# Refining a minibinder against a Chloroflexota nuclease domain

The target is a Chloroflexota protein containing a Phage-Barnase-EndoU-ColicinE5/D-RelE like nuclease 3 domain. Its binding site spans strands, loops and helices, and is rich in arginine and lysine.

Target sequence: MEAKPRYYVNDLANLTEPHHVLLIGSICPEWVAGIADLTADNLELVLTQPRLQYIRSKADGRIRFLDLALQAVLDPDEVHRNRHPNNAIFYKRLGPRGYLKVVVWLQREKTDRQHSIGDFYPRDAVRVERARGAMLVWRKA

Starting binder, 70 residues: SKKEKQRKAFRKLVIEAGGDKDQVEKMFKDLEDYTIKELAEELIDYIEDDKEDLSDLGKKVVKFLKKFAQ

Predicted complex (target, then binder):
């Protein structure tokens, strides 16, 4: 099965075909330095059409956080690793009891493909705080 | 202890349900102070946060784990 080359669209409304990507921005290498050493030519973070479809399909309505997720990966409150070596977990504070969790898949394979949002959903603050000891790699001062 | 026995039984059930033995054992060791509910929640996250789409086996393991997380 051959994949079509990725095609950049300029807004969310145009993210309609499986090979489309929406460029979100550049990952700050400092935020993920504890997970991966990103090079200047591999900073692009995208949302792919298939992941948008997947997230829209979730019955819990997590898609309502889409705009916040796009902001969170460009201005996180903290970043964690997890047990997958290519994951970066971006957290943005939602309120006193919660964060938005955004799963970012860092480019794992030796290709010229971009980093991508894998998923996002709310997460209780207690659970985020508990994970810090083992997982925290960067936190806003 | 009673908690250790329950934990070992749960680990065995996760592996029998199709969880990868090496991954399951590592997580159980790393999270030794977690309750079964908390551990099931972490196992679900591990499976669902992966870059690859869930296999039929992965879906079965998540369904099994949800019984213990709720």
């Amino acid at each position: 099965m051959e994949a079509k080359p990725r095609y950049y669209v300029n807004d969310l409304a145009n993210l309609t075909e499986p090979h489309h990507v929406l460029l979100i921005g550049s990952i700050c290498p400092e935020w993920v330095a504890g997970i991966a050493d990103l090079t200047a030519d591999n900073l692009e973070l995208v949302l792919t059409q298939p992941r948008l479809q997947y997230i829209r399909s979730k019955a819990d309505g997590r898609i309502r956080f889409l705009d916040l997720a796009l902001q969170a990966v460009l201005d996180p409150d903290e970043v964690h690793r997890n047990r997958h070596p290519n994951n970066a977990i971006f957290y943005k504070r939602l309120g006193p009891r919660g964060y938005l969790k955004v799963v970012v898949w860092l480019q794992r394979e030796k290709t010229d493909r971009q980093h991508s949002i894998g998923d996002f959903y709310p997460r209780d603050a207690v659970r985020v705080e508990r994970a810090r000891g083992a997982m925290l790699v960067w936190r806003k001062a | 202890s009673k908690k250790e026995k329950q934990r070992k039984a749960f680990r065995k059930l996760v592996i029998e349900a199709g969880g990868d033995k090496d991954q399951v054992e590592k997580m159980f060791k790393d999270l030794e102070d977690y309750t079964i509910k908390e551990l099931a929640e972490e196992l679900i996250d591990y499976i669902e946060d992966d870059k690859e789409d869930l296999s039929d086996l992965g879906k079965k393991v998540v369904k099994f784990l949800k019984k213990f997380a709720q």

Every structure and effect on binding here is a model's informed guess, with nothing measured. Each mutant is built from, and compared with, the reference, meaning the best design so far.

## The third helix and the following loop

With glutamate in place of the binder's Tyr46, the binder is predicted to bind less readily. This third-helix tyrosine packs against the target's Arg83 and His84. Glutamate forms a salt bridge with Arg83 but stops packing on His84, suggesting that charge does not make up for the ring.

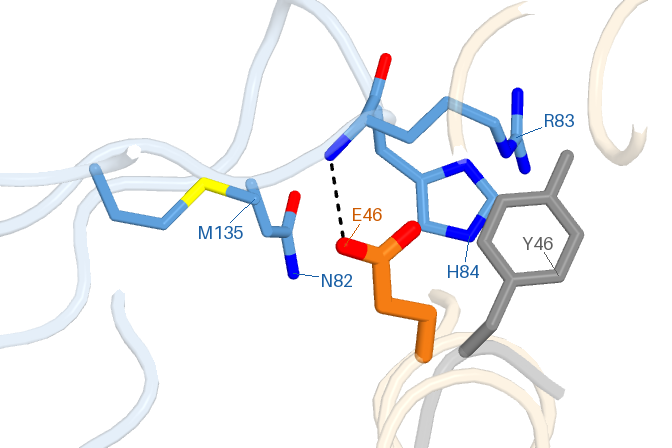
Glutamate (orange) in place of Tyr46 (gray), with target residues Asn82, Arg83, His84 and Met135 in blue. Here and below, any dashes link polar atoms that lie close in one sampled model; the text goes by what most predictions agree on, which may be fewer bonds.

Asparagine in place of Tyr46 is an affinity-reducing change in the model. It reaches the target's Asn82 and Arg83 but loses His84, and the binder's Asp30 loses its salt bridge to Arg83. Again, a smaller polar group seems a poor substitute.

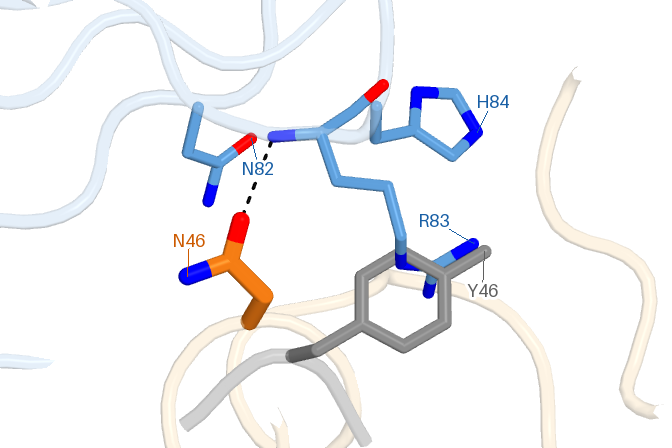
Asparagine in place of Tyr46, with target Asn82, Arg83 and His84.

Serine in place of the loop residue Asp53 is expected to preserve binding. The salt bridge to the target's Arg51 disappears, so that pairing appears dispensable.

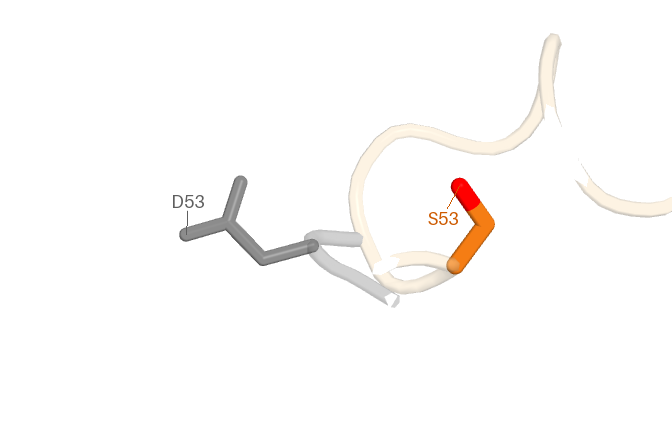
Serine in place of Asp53, the old binder overlaid on the new pose, with no target residue close enough to draw.

For asparagine in place of Asp50 together with leucine in place of Glu52, the prediction in a word is neutral. Asn50 still rests on the target's His84 and adds a hydrogen bond to Asn87, while position 52 stays clear. The binder's Tyr46 loses hold of His84, so gains and losses may cancel.

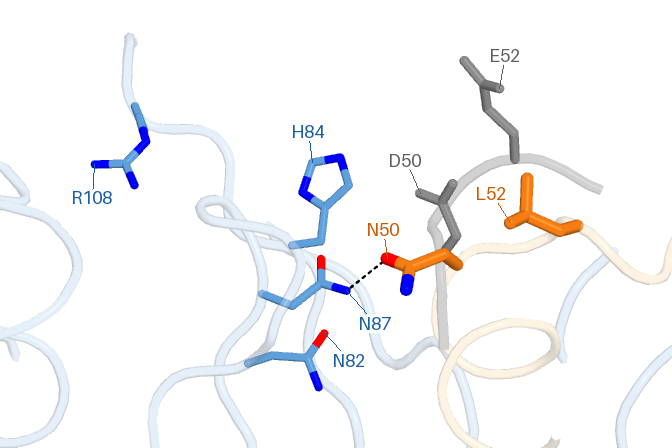
Asparagine in place of Asp50 and leucine in place of Glu52, with target Asn82, His84, Asn87 and Arg108.

## The second helix

Glutamate in place of Lys21 seems to help predicted binding, and this mutant becomes the reference. Neither side chain touches the target consistently, so contacts offer no explanation. A more negative binder may simply suit this positive site.

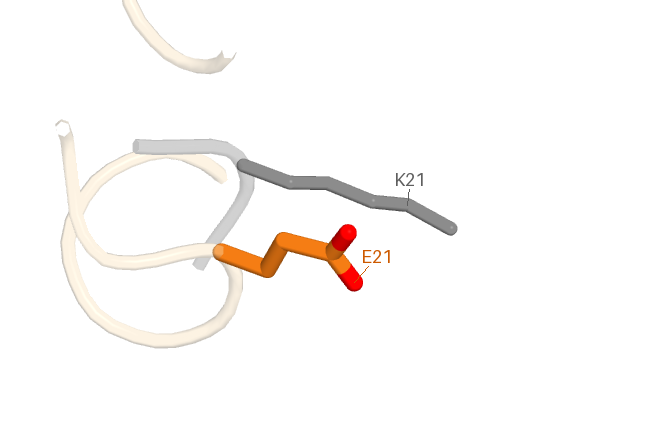
Glutamate in place of Lys21, the old binder overlaid on the new pose, with no target residue near enough to show.

With threonine in place of Asp30, the binder is expected to engage the target less readily. Aspartate pairs with the target's Arg83, whereas uncharged threonine makes no lasting contact. That salt bridge probably matters.

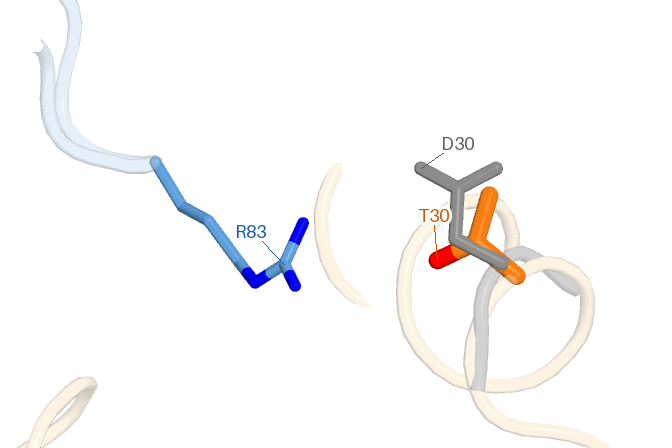
Threonine in place of Asp30, with target Arg83.

## The third helix and the target's strands

Proline in place of Glu41, combined with methionine in place of Lys51, sharply reduces predicted affinity. The model finds no reliable pose. In the reference, Glu41 has a backbone hydrogen bond with the target's Arg127, and Lys51 lies against Trp105. Proline may disrupt the helix, though neither mutation is tested alone.

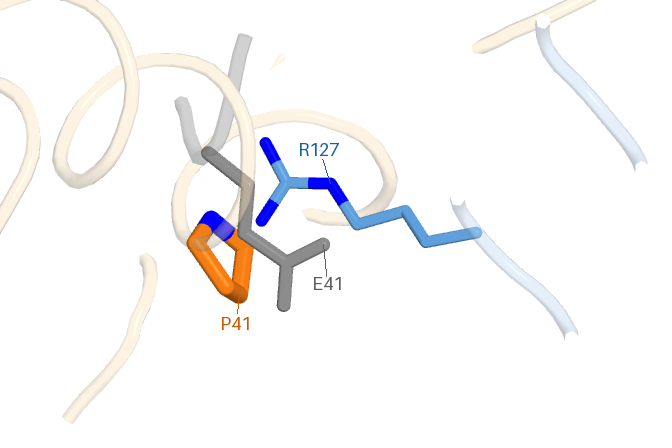
Proline in place of Glu41, overlaid on the earlier design's pose, with target Arg127.

Phenylalanine in place of Asp49 greatly weakens modelled binding, leaving the binder's placement uncertain. Asp49 forms a salt bridge with the target's Lys101, hydrogen bonds to Tyr121, packs on Val103 and makes backbone hydrogen bonds with Asn87 and Trp105. An uncharged ring presumably cannot sustain this polar network.

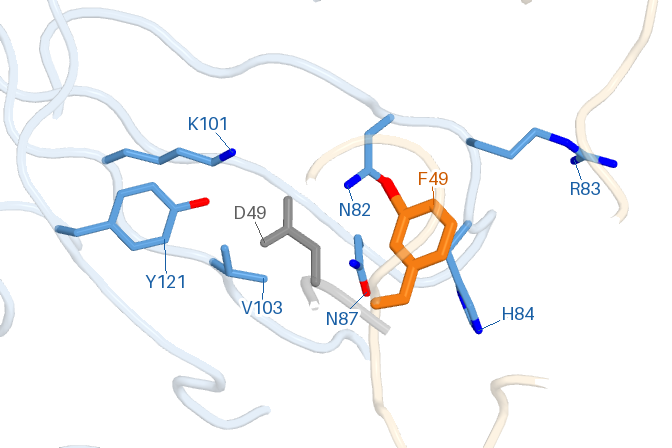
Phenylalanine in place of Asp49, with target residues including Asn87, Lys101, Val103 and Tyr121.

Glutamine in place of Asp45, with methionine in place of Lys51, is predicted to be far worse. No dependable pose emerges. Asp45 pairs with the target's Lys101, Arg123 and Arg127, so losing its charge is a plausible cause, but Met51 may share the blame.

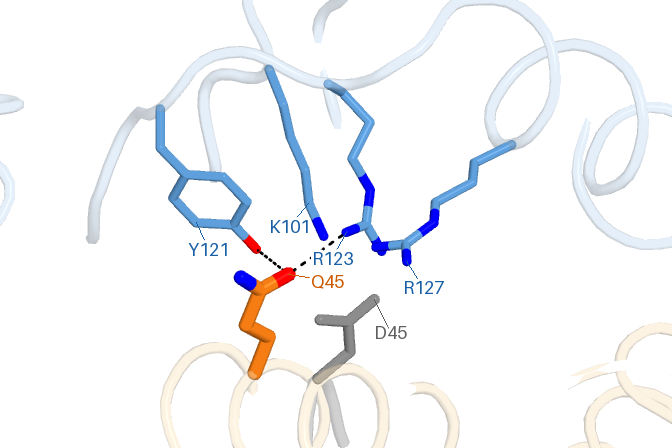
Glutamine in place of Asp45, with target Lys101, Tyr121, Arg123 and Arg127.

Serine in place of Asp49 appears to hurt binding badly in the model, which cannot place the binder with confidence. Serine can hydrogen bond, but is shorter and has no charge to offer the target's Lys101.

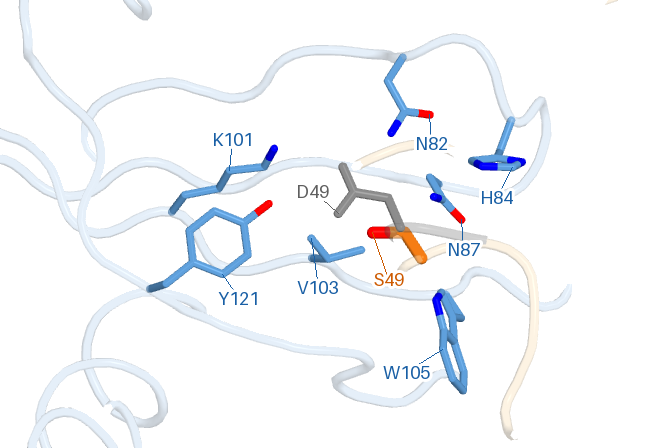
Serine in place of Asp49, with target residues including Asn87, Lys101, Trp105 and Tyr121.

With alanine in place of Asp49, the binder is predicted to bind far less readily, again without a trustworthy pose. Bulky, polar and small replacements all fare alike, which points to the carboxylate itself.

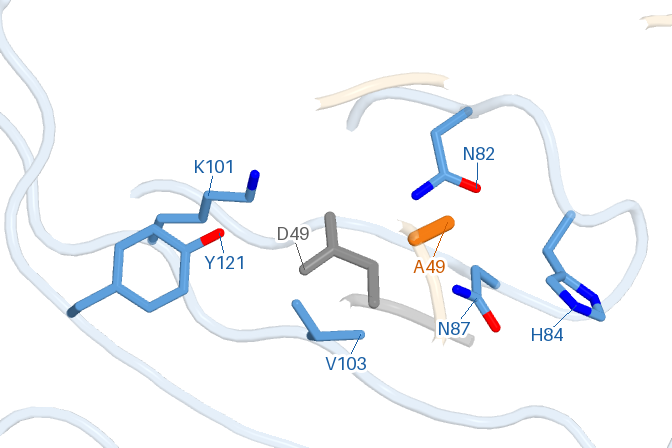
Alanine in place of Asp49, with target residues including Asn87, Lys101, Val103 and Tyr121.

Glycine in place of both Asp50 and Lys51 enhances computed affinity, and the pair is carried into the new reference. The old side chains lie against the target's His84 and Trp105, respectively, which the glycines only graze. The binder's Asp49 gains a hydrogen bond to Asn82 and loses its backbone bond with Trp105. Flexibility at the helix end may let it settle differently, although the two mutations cannot be separated.

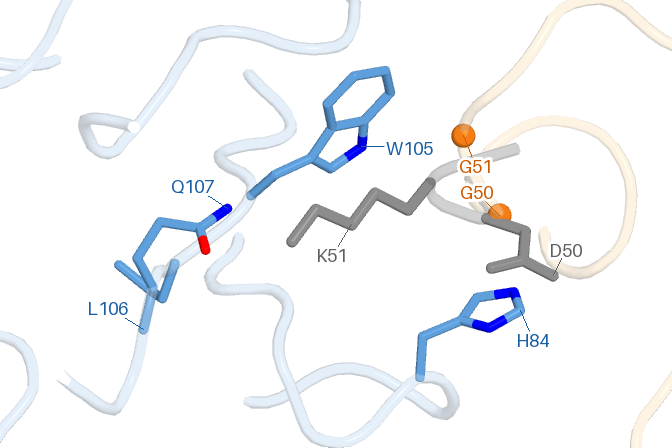
Glycine in place of Asp50 and Lys51, with target His84, Trp105, Leu106 and Gln107.

Glycine in place of Glu42, alongside glutamate in place of Asp45, severely weakens predicted binding. The pose becomes unreliable. Glycine removes a salt bridge to the target's Arg127 and may loosen the helix, while the longer acid at 45 may fit poorly. Either could be responsible.

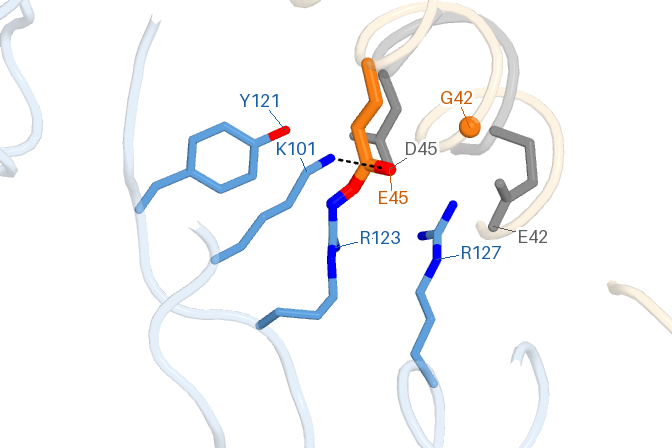
Glutamate in place of Asp45 and glycine in place of Glu42, with target Lys101, Tyr121, Arg123 and Arg127.

## Across the loop and helices

For glutamate in place of Leu54, the model's verdict is neutral. Leucine has no stable contact from this loop, whereas glutamate pairs with the target's Arg51 and packs on its Tyr54. New contacts do not guarantee a gain, and the mutant is set aside.

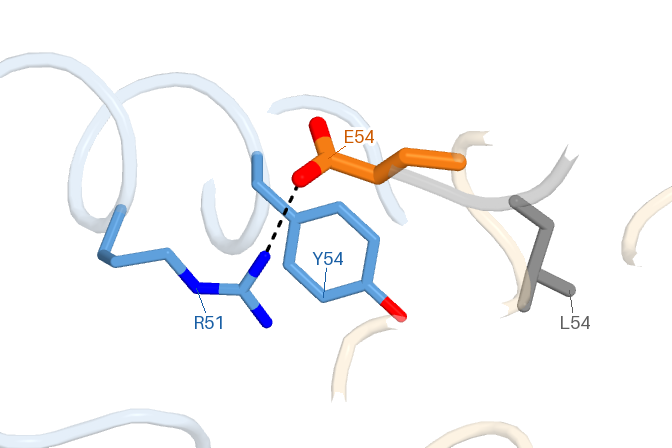
Glutamate in place of Leu54, with target Arg51 and Tyr54.

Aspartate in place of Met27 plus tryptophan in place of Tyr46 seems to hurt predicted binding greatly. Asp27 only brushes the target's Arg83, where methionine packed, and Trp46 contacts Asn82, Arg83 and Met135 but leaves His84. The binder shifts, and its Asp30 trades Arg83 for Arg81. Both mutations could contribute.

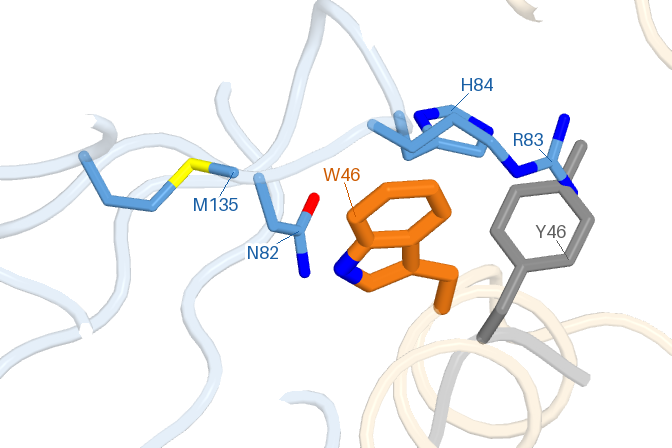
Tryptophan in place of Tyr46, with target Asn82, Arg83, His84 and Met135.

With methionine in place of Asp45, the binder is expected to bind less readily. Methionine packs on the target's Tyr121 and Arg123 but gives up the salt bridges to Lys101, Arg123 and Arg127. Nearby binder glutamates find new partners, apparently without fully compensating.

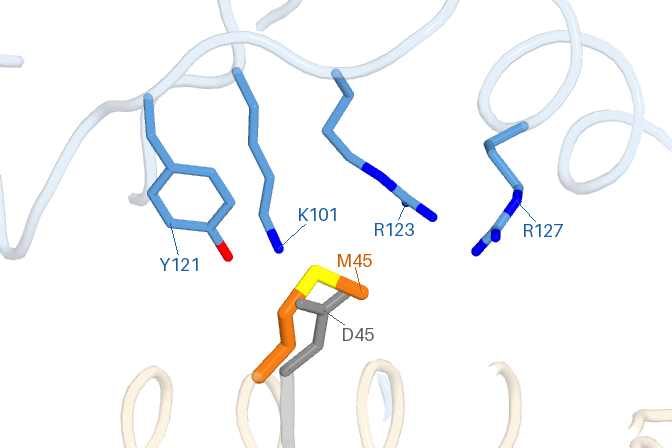
Methionine in place of Asp45, with target Lys101, Tyr121, Arg123 and Arg127.

Aspartate in place of Lys2, with glutamate in place of Leu54, raises modelled affinity, and both enter the reference. Glu54 again meets the target's Arg51 and Tyr54, while position 2, in the first helix, makes no persistent contact. Since Glu54 alone is neutral, the gain seems to need Asp2, perhaps through overall charge.

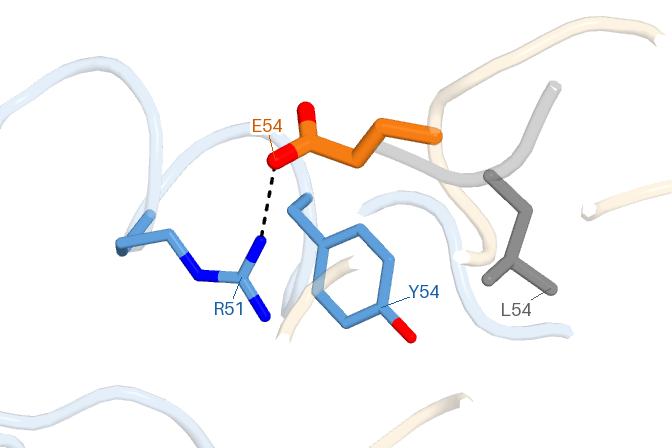
Glutamate in place of Leu54, with target Arg51 and Tyr54.

Glutamine in place of Lys26 and aspartate in place of Glu48 together weaken predicted binding. Gln26 removes a positive charge near the target's Arg83, which ought to help, and Asp48 loses only glancing contact with its Tyr54 and Lys58. The contacts do not explain this result.

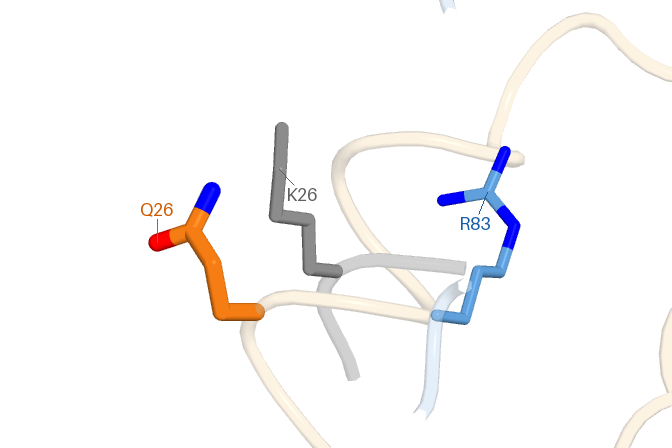
Glutamine in place of Lys26, with target Arg83.

Leucine in place of Glu42, with glutamine in place of Glu52, comes out far worse in the prediction. Leucine cannot keep the salt bridge to the target's Arg127, while position 52 just skims His84 either way. The lost bridge is the likelier cause, though it is not isolated.

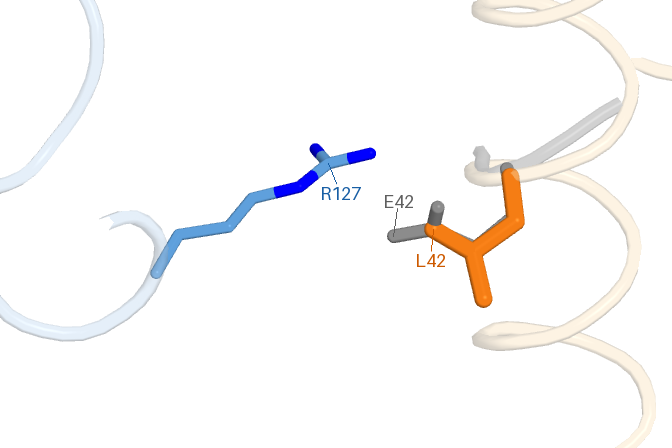
Leucine in place of Glu42, with target Arg127.

## What the target asks of a binder

The best design carries Asp2, Glu21, Gly50, Gly51 and Glu54. It is predicted to bind far better than the starting binder, with a confidently modelled interface.

Final sequence: SDKEKQRKAFRKLVIEAGGDEDQVEKMFKDLEDYTIKELAEELIDYIEDGGEDESDLGKKVVKFLKKFAQ

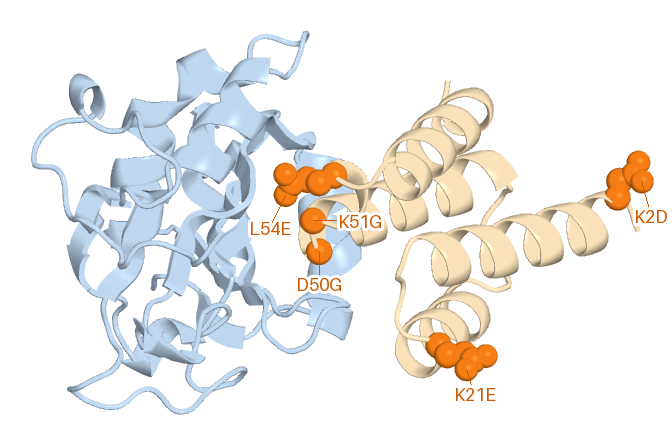
The final complex, with the target pale blue, the binder pale orange and side chains that differ from the start as orange spheres.

The predictions favor an acidic third helix. The binder's Asp49 should face the target's Lys101, and its Asp45 should sit among Lys101, Arg123 and Arg127. Glu42, also paired with Arg127, looks worth keeping, although it is only ever changed alongside another residue. Around the target's Arg83 and His84, the model prefers tyrosine at binder position 46 and aspartate at 30.

It also favors the glycine pair at 50 and 51, and acids in place of lysines away from the interface. Salt bridges from the binder's loop to the target's Arg51 seem optional. The changes to avoid are removing the charge at 30, 45 or 49, replacing Tyr46 with a smaller polar residue and, probably, putting proline or glycine in the middle of the third helix.